Q: The target is a YdhG-like domain-containing protein from Actinomycetota: MLDSPQAYLDAAPDAGRPWLEEFWAHVHDRCPGLELTMFRSTPMFKFADSYLKGYVMMTAAKAHFSVHAIDFDLVQQTREEIPGAFGGKGSVSVKYANEAAKPVLRAFVDEVLTRRGMI

The starting nanobody, numbered sequentially rather than by an antibody scheme, is: QVQLVESGGGLVQPGGSLRLSCAASGFYFPLYAMNWVRQPPGKGLEWVSAISGNGRSTYYADSVEGRFTIIRDNDKKMVYLQMTSLKTEDTAVYYCARVLLFDKKNVGKNVDPEGQGTQVTVSS

Structure prediction before any mutation:
């Protein structure tokens, strides 16, 4: 029953909630007109009328935080820059203890937004 | 555990000034746009003003624009409404309310108070 960004945030693991809050606020500060909407029960910052035209999305799992995008080259590069990061083709995942990852992940988000003309 | 506590209301003559305060706790304040809404005697809720989470954008109802100023302090988790040139029609209970990631397209929509409000009475 996660049908809104507020519901997702409320249901997030305690360790992940500050990460969601910080990164959602970051995207909003950089791009105030970019709406956070639900995609498959997960909040997504979609850049156009289709997720296939670009997005940035954050997820808070039990043990890790992830940032998702379809800029796969940048995703791989970012994952390689963060000690201990993991993830799939479209995600950079870090354990919540890895606070040092936050500046690198913020820069990754900024670059995704820049490549897509959102900032 | 979310709390919004309004204060600063009172009795004032027409043309007077008041500054309302709203103290916030229990949530990540910068993520939310903050709003003032008011309830005049015997009427429903009326949206007054909004300020974005980072404080860079402000919005006002036509009836208060030029007279009221919304301000926020994210370090202190406070939002204020500076009211000047008060009129009898400004008499109402004033509430602050939060909206997650508010944007311009949704100004005045889905704004629900969570606190007790503060009474403003403008009367000779």
């Amino acid at each position: 029953m996660l049908d809104s960004p507020q519901a997702y945030l409320d249901a997030a693991p305690d360790a992940g909630r500050p990460w969601l809050e910080e990164f959602w606020a970051h995207v909003h500060d950089r791009c105030p007109g970019l709406e956070l909407t639900m995609f498959r029960s997960t909040p997504m910052f979609k850049f156009a009328d289709s997720y296939l035209k670009g997005y940035v999305m954050m997820t808070a799992a039990k043990a890790h935080f992830s940032v998702h995008a379809i800029d796969f080259d940048l995703v791989q590069q970012t994952r390689e820059e963060i000690p201990g990061a993991f993830g799939g083709k479209g995600s950079v995942s870090v354990k919540y203890a890895n606070e040092a990852a936050k500046p690198v992940l913020r820069a990754f988000v900024d670059e995704v937004l820049t490549r897509r003309g959102m900032i | 555990q979310v709390q919004l506590v309004e204060s600063g209301g009172g009795l004032v003559q027409p043309g007077g000034s008041l500054r309302l305060s709203c103290a916030a706790s229990g949530f990540y304040f910068p993520l939310y746009a903050m709003n003032w809404v008011r309830q005049p005697p015997g009427k429903g809720l009326e949206w007054v003003s909004a300020i974005s989470g980072n404080g860079r954008s402000t919005y006002y109802a036509d009836s208060v624009e030029g007279r009221f100023t919304i301000i926020r302090d994210n370090d202190k988790k406070m939002v204020y409404l500076q009211m000047t040139s008060l009129k009898t029609e400004d008499t109402a209970v004033y509430y602050c309310a939060r909206v997650l990631l508010f944007d311009k397209k949704n100004v005045g929509k889905n704004v629900d108070p969570e606190g007790q409000g503060t009474q403003v009475t403008v009367s000779s």

A: The structures here are computed, and every effect on binding is a prediction, not a measurement.

Q: What does D103V do in the binder?

A: It is predicted to stabilize the complex greatly. Binder D103 only grazes target E35, whereas valine packs against it, and binder L101 gains contact with target W24. Replacing a negative charge beside a glutamate with a compact nonpolar group plausibly eases repulsion and improves packing. This candidate becomes the incumbent, the design that further mutations build on.

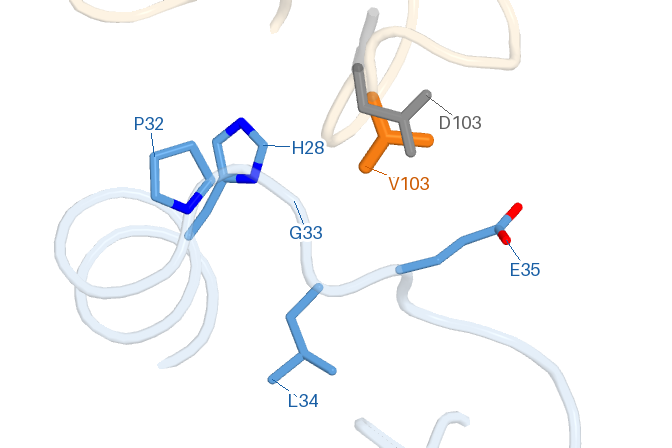
D103V, with the old side chain in gray, the new one in orange, and target H28, P32, G33, L34 and E35 in blue. Only one of the repeated predictions is pictured each time, with dashes for its possible hydrogen bonds; a bond that most other predictions lack is treated as absent in the text.

Q: And V103T at the same position?

A: That gives a poorer predicted binder. Threonine keeps valine's packing on target E35 and adds a hydrogen bond to it, but binder K105 loses its salt bridge to that glutamate. The new bond apparently does not repay the loss, so valine stays.

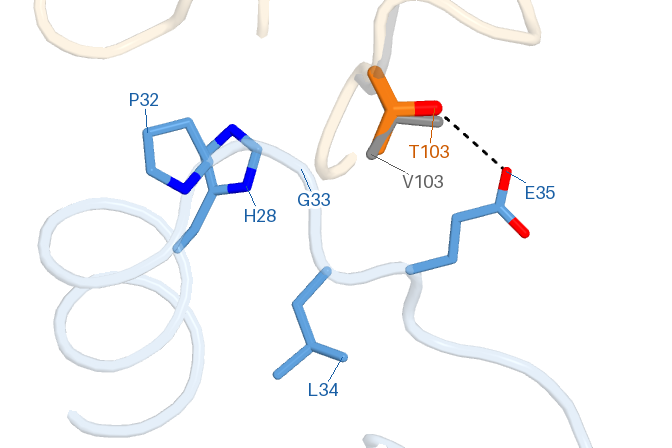
V103T beside target H28, G33 and E35.

Q: How does L100F fare?

A: It is predicted to destabilize the complex severely. Binder L100 rests against the target's helical residues P5 and Q6, and with phenylalanine the binder cannot be placed reliably. A rigid ring may be too bulky there.

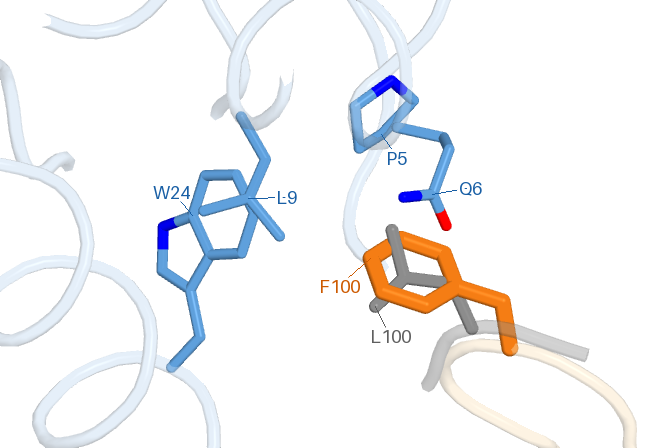
L100F with target P5, Q6, L9 and W24.

Q: What about K105F/N110S?

A: This candidate is a much poorer predicted binder, with no dependable bound arrangement. In the incumbent, K105 pairs its charge with target E35, while binder N110 has no steady contact. Removing the salt bridge is the likelier cause, though the mutations are not tested separately.

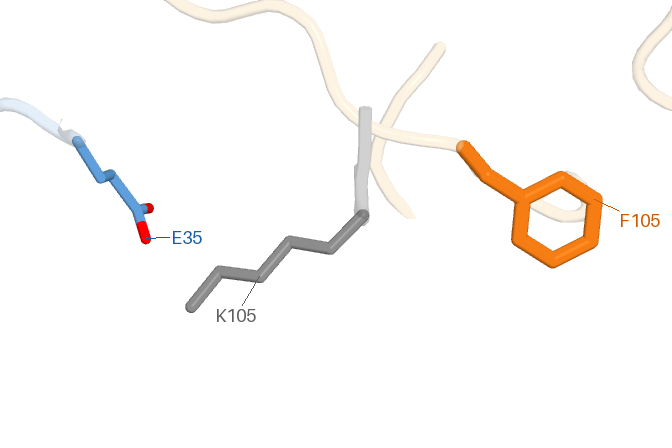
K105F and target E35.

Q: What happens with L100Q?

A: The prediction is strong destabilization, and the binder's position becomes uncertain. Glutamine puts a polar amide where leucine lies against target P5 and Q6, which suggests that this patch prefers a nonpolar partner.

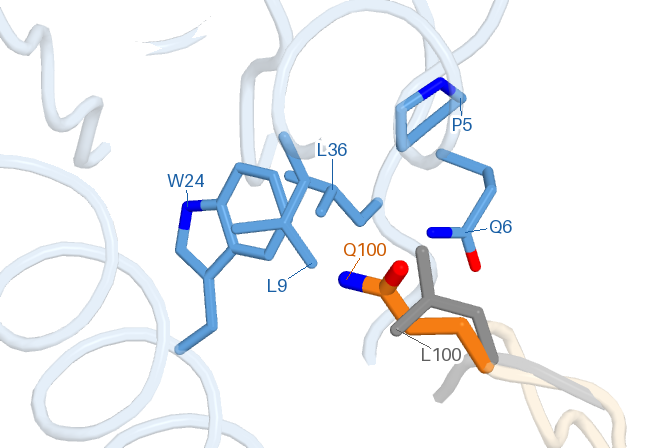
L100Q laid onto the earlier design's pose, with target P5, Q6, L9, W24 and L36.

Q: And L101F, one position along?

A: It also makes a far poorer predicted binder. Binder L101 nestles among target W24, H28 and L36, and the phenylalanine variant yields no trustworthy pose. Both side chains are hydrophobic, so size or shape is probably the difficulty.

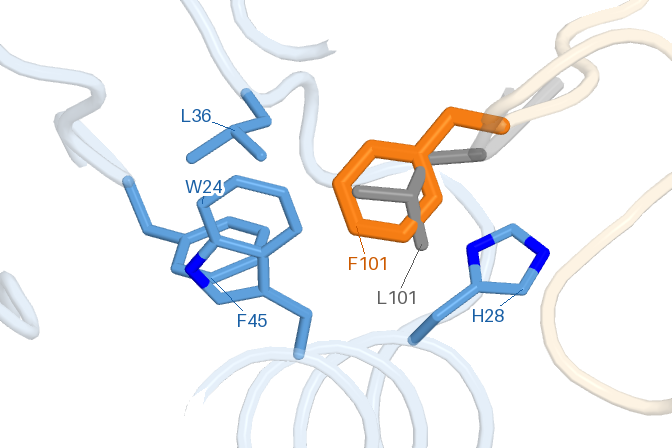
L101F among target W24, H28, L36 and F45.

Q: How does V103G compare with the incumbent?

A: It is predicted to destabilize the complex sharply. Glycine removes the side chain that leans on target E35, and no binding mode emerges with confidence. Lost packing and a floppier loop could both contribute.

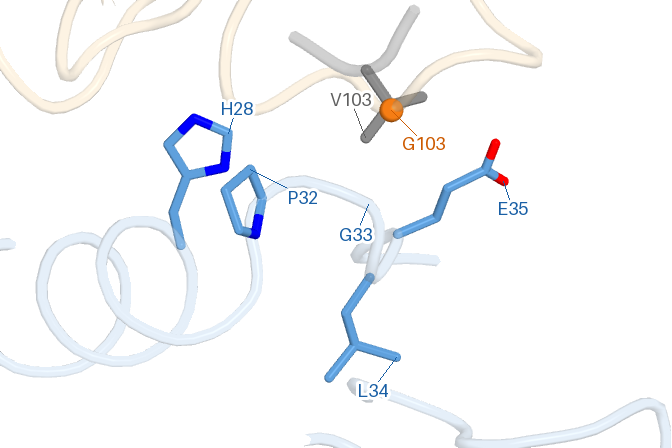
V103G near target H28, G33 and E35.

Q: What does N54H do?

A: The result is a poorer predicted binder. In this incumbent N54 just brushes target D29, and histidine holds no steady contact at all. So small a contact change does little to explain the decline.

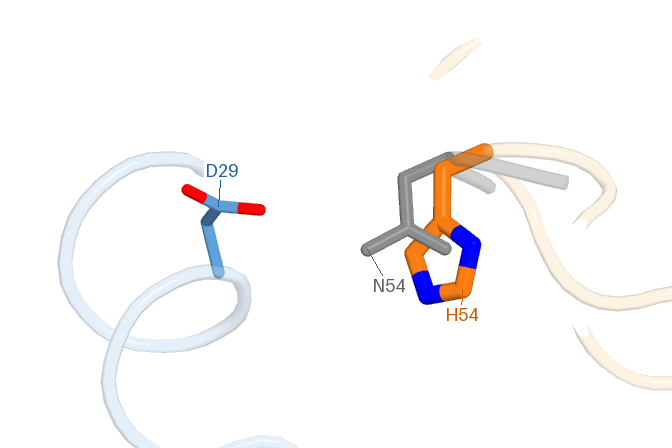
N54H and target D29.

Q: And N106L?

A: This mutation is predicted to destabilize the complex. Binder N106 hydrogen-bonds to target E35, while leucine finds no lasting partner. Its side chain cannot donate a hydrogen bond, which probably accounts for the cost. The incumbent still carries only D103V.

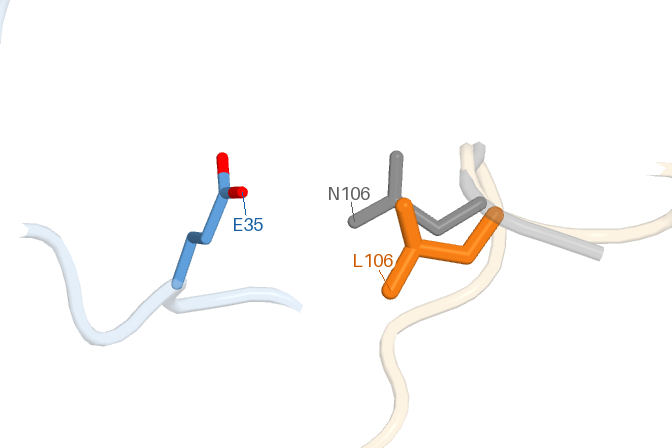
N106L and target E35.

Q: What comes of L100M/K104P?

A: The pair makes a better predicted binder. Methionine keeps leucine's contacts with target P5 and Q6 and also reaches W24. Binder K104 has no steady contact, whereas proline lightly touches target P32 and G33. Meanwhile, binder L31 loses its packing on target E21.

A flexible nonpolar chain may fit where phenylalanine and glutamine do not, and proline may stiffen the loop, but neither mutation can be credited alone. Both enter the incumbent.

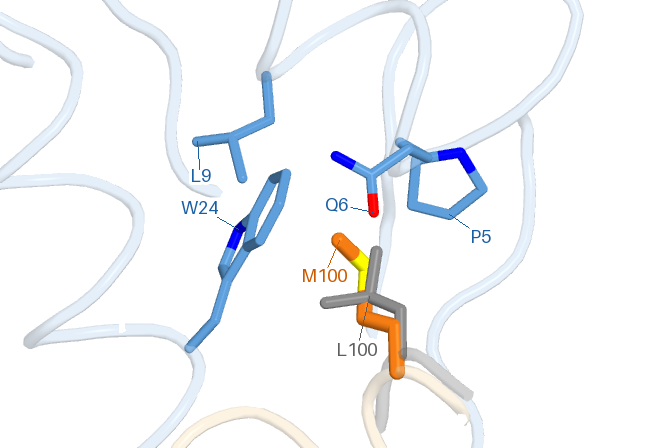
L100M with target P5, Q6, L9 and W24.

Q: How about F102Q?

A: It is predicted to stabilize the complex by a large margin. Either residue hydrogen-bonds to target H28 through the binder's backbone, so the contact changes lie elsewhere: binder L31 regains target E21, and binder N54 packs against target D29. Swapping a seemingly exposed ring for a polar group may let the binder settle differently, although the local contacts do not show why. Q102 is carried forward.

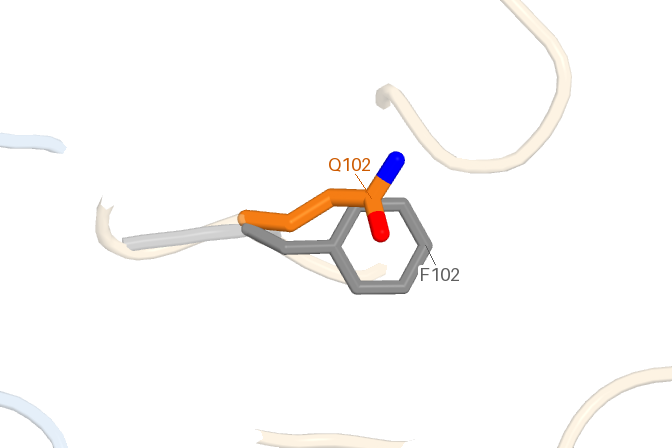
F102Q, with no target residue close enough to be drawn.

Q: What is the effect of Y28V/N54H?

A: It gives a much poorer predicted binder. Valine still meets target E21, as tyrosine does, and histidine keeps asparagine's hydrogen bond and packing with target D29. The visible loss is binder Q102's backbone bond to target H28, perhaps reflecting a shifted fit. N54H alone is unfavorable in an earlier incumbent, but its share here is unknown.

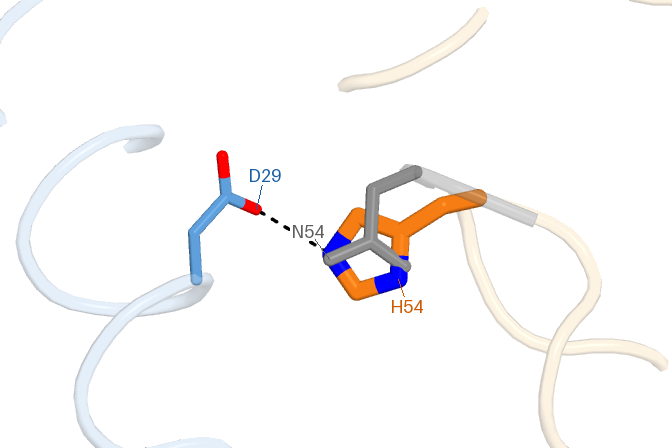
N54H, from Y28V/N54H, beside target D29.

Q: And Y28N/L101Y?

A: Together they are predicted to destabilize the complex heavily. In the incumbent, Y28 lies against target E21, and L101 against target W24, H28 and L36; the candidate has no reliable placement. As with L101F, a ring may crowd the leucine's site, though Y28N could also contribute.

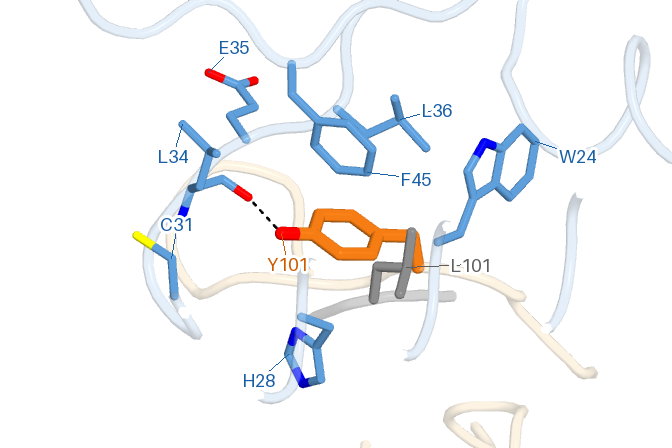
L101Y among target W24, H28, L34, L36 and F45.

Q: What does N106P do?

A: A far poorer predicted binder results. Proline gives up asparagine's hydrogen bond to target E35 and makes no steady contact instead. Binder K105 also loses its salt bridge to E35, and binder L31 comes away from target E21. Proline's constrained backbone may distort the loop that presents the lysine.

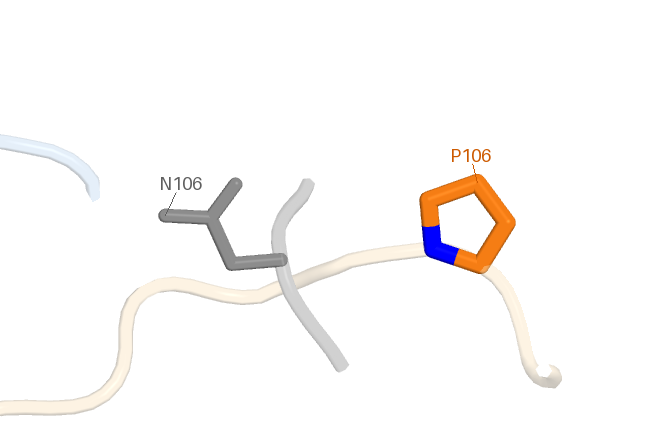
N106P, with the old binder laid onto the new pose and no target residue near enough to be drawn.

Q: How does V103H fare?

A: It is predicted to destabilize the complex greatly. Like valine, histidine packs against target G33 and E35, and it adds a hydrogen bond to the G33 backbone. However, binder N54 loses its hydrogen bond to target D29. Accommodating the larger side chain may disturb the fit elsewhere.

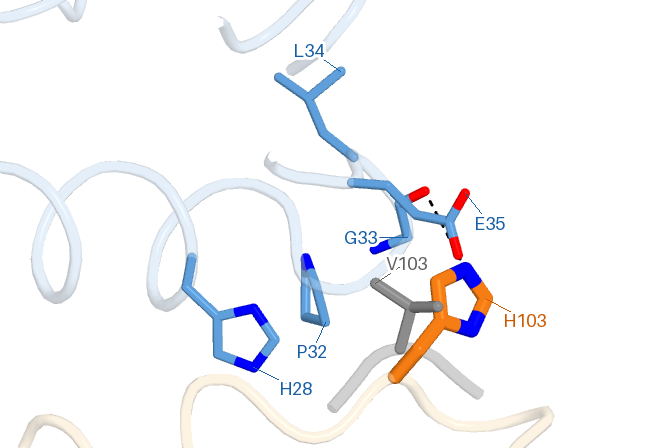
V103H near target H28, G33 and E35.

Q: What about Y28N/V103T?

A: This is a much poorer predicted binder. Asparagine keeps tyrosine's contact with target E21 and adds a hydrogen bond, while threonine keeps valine's contact with target E35 but not G33. Binder L31 loses target W24, binder N54 stops packing against target D29, and binder K105's salt bridge to E35 breaks. That bridge also disappears with V103T alone, which points to threonine for part of the cost.

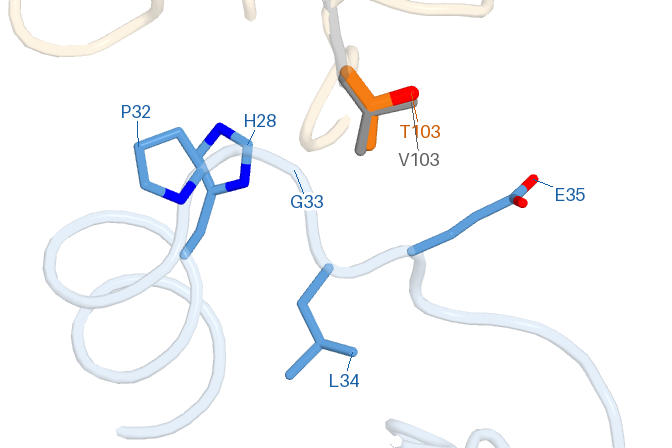
V103T, from Y28N/V103T, beside target H28, G33 and E35.

Q: And Y28H/L31I?

A: The combination is predicted to destabilize the complex. Histidine preserves tyrosine's packing on target E21. Binder L31 spans target E21, W24 and A25, but isoleucine reaches only E21. Binder N54's packing on target D29 and binder Q102's backbone bond to target H28 also go. Isoleucine branches closer to the backbone and may follow this helix less well, though its effect is not isolated. The incumbent stands.

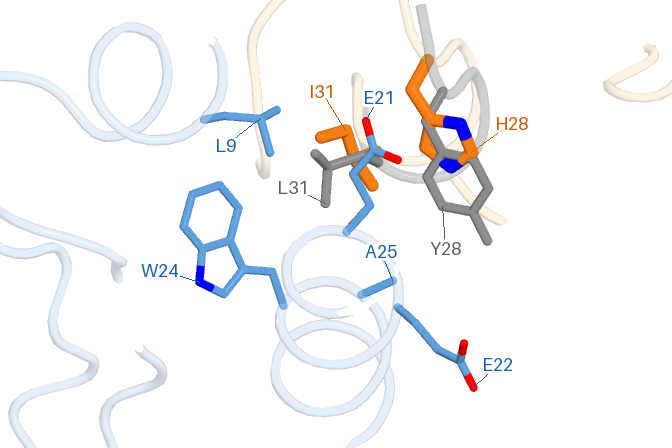
Y28H/L31I with target L9, E21, E22, W24 and A25.

Q: Which candidate ranks highest overall?

A: The one carrying L100M/F102Q/D103V/K104P, a far better predicted binder than the start, with a confidently modeled interface. Its sequence is: QVQLVESGGGLVQPGGSLRLSCAASGFYFPLYAMNWVRQPPGKGLEWVSAISGNGRSTYYADSVEGRFTIIRDNDKKMVYLQMTSLKTEDTAVYYCARVMLQVPKNVGKNVDPEGQGTQVTVSS

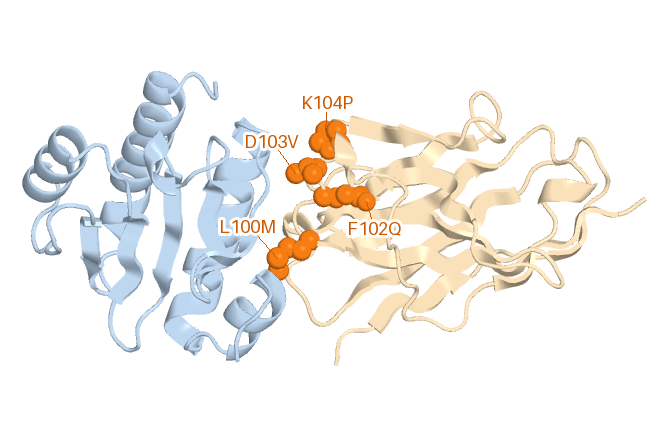
The whole final complex, with the target in pale blue, the binder in pale orange and side chains that differ from the start as orange spheres.

Q: What does this target want from a binder?

A: The predictions favor nonpolar side chains of particular shapes in the binder's long third loop: M100 against target P5, Q6 and W24, L101 against W24, H28 and L36, and V103 against G33 and E35. Target E35 also takes a positive charge from binder K105 and a hydrogen bond from binder N106. Glutamine is preferred to phenylalanine at binder position 102, whose backbone bonds to target H28, and P104 is favored together with M100.

Outside that loop, the favored binder keeps aromatic Y28 on target E21, nonpolar L31 across target E21, W24 and A25, and hydrogen bonds from Y32 to target Q6 and from N54 to target D29.

In the binder, the predictions disfavor aromatic rings at 100 and 101, glutamine at 100, histidine at 54, and aspartate, glycine, threonine or histidine at 103. They also argue against removing the polar partners of target E35, or gaining a hydrogen bond at the expense of established contacts.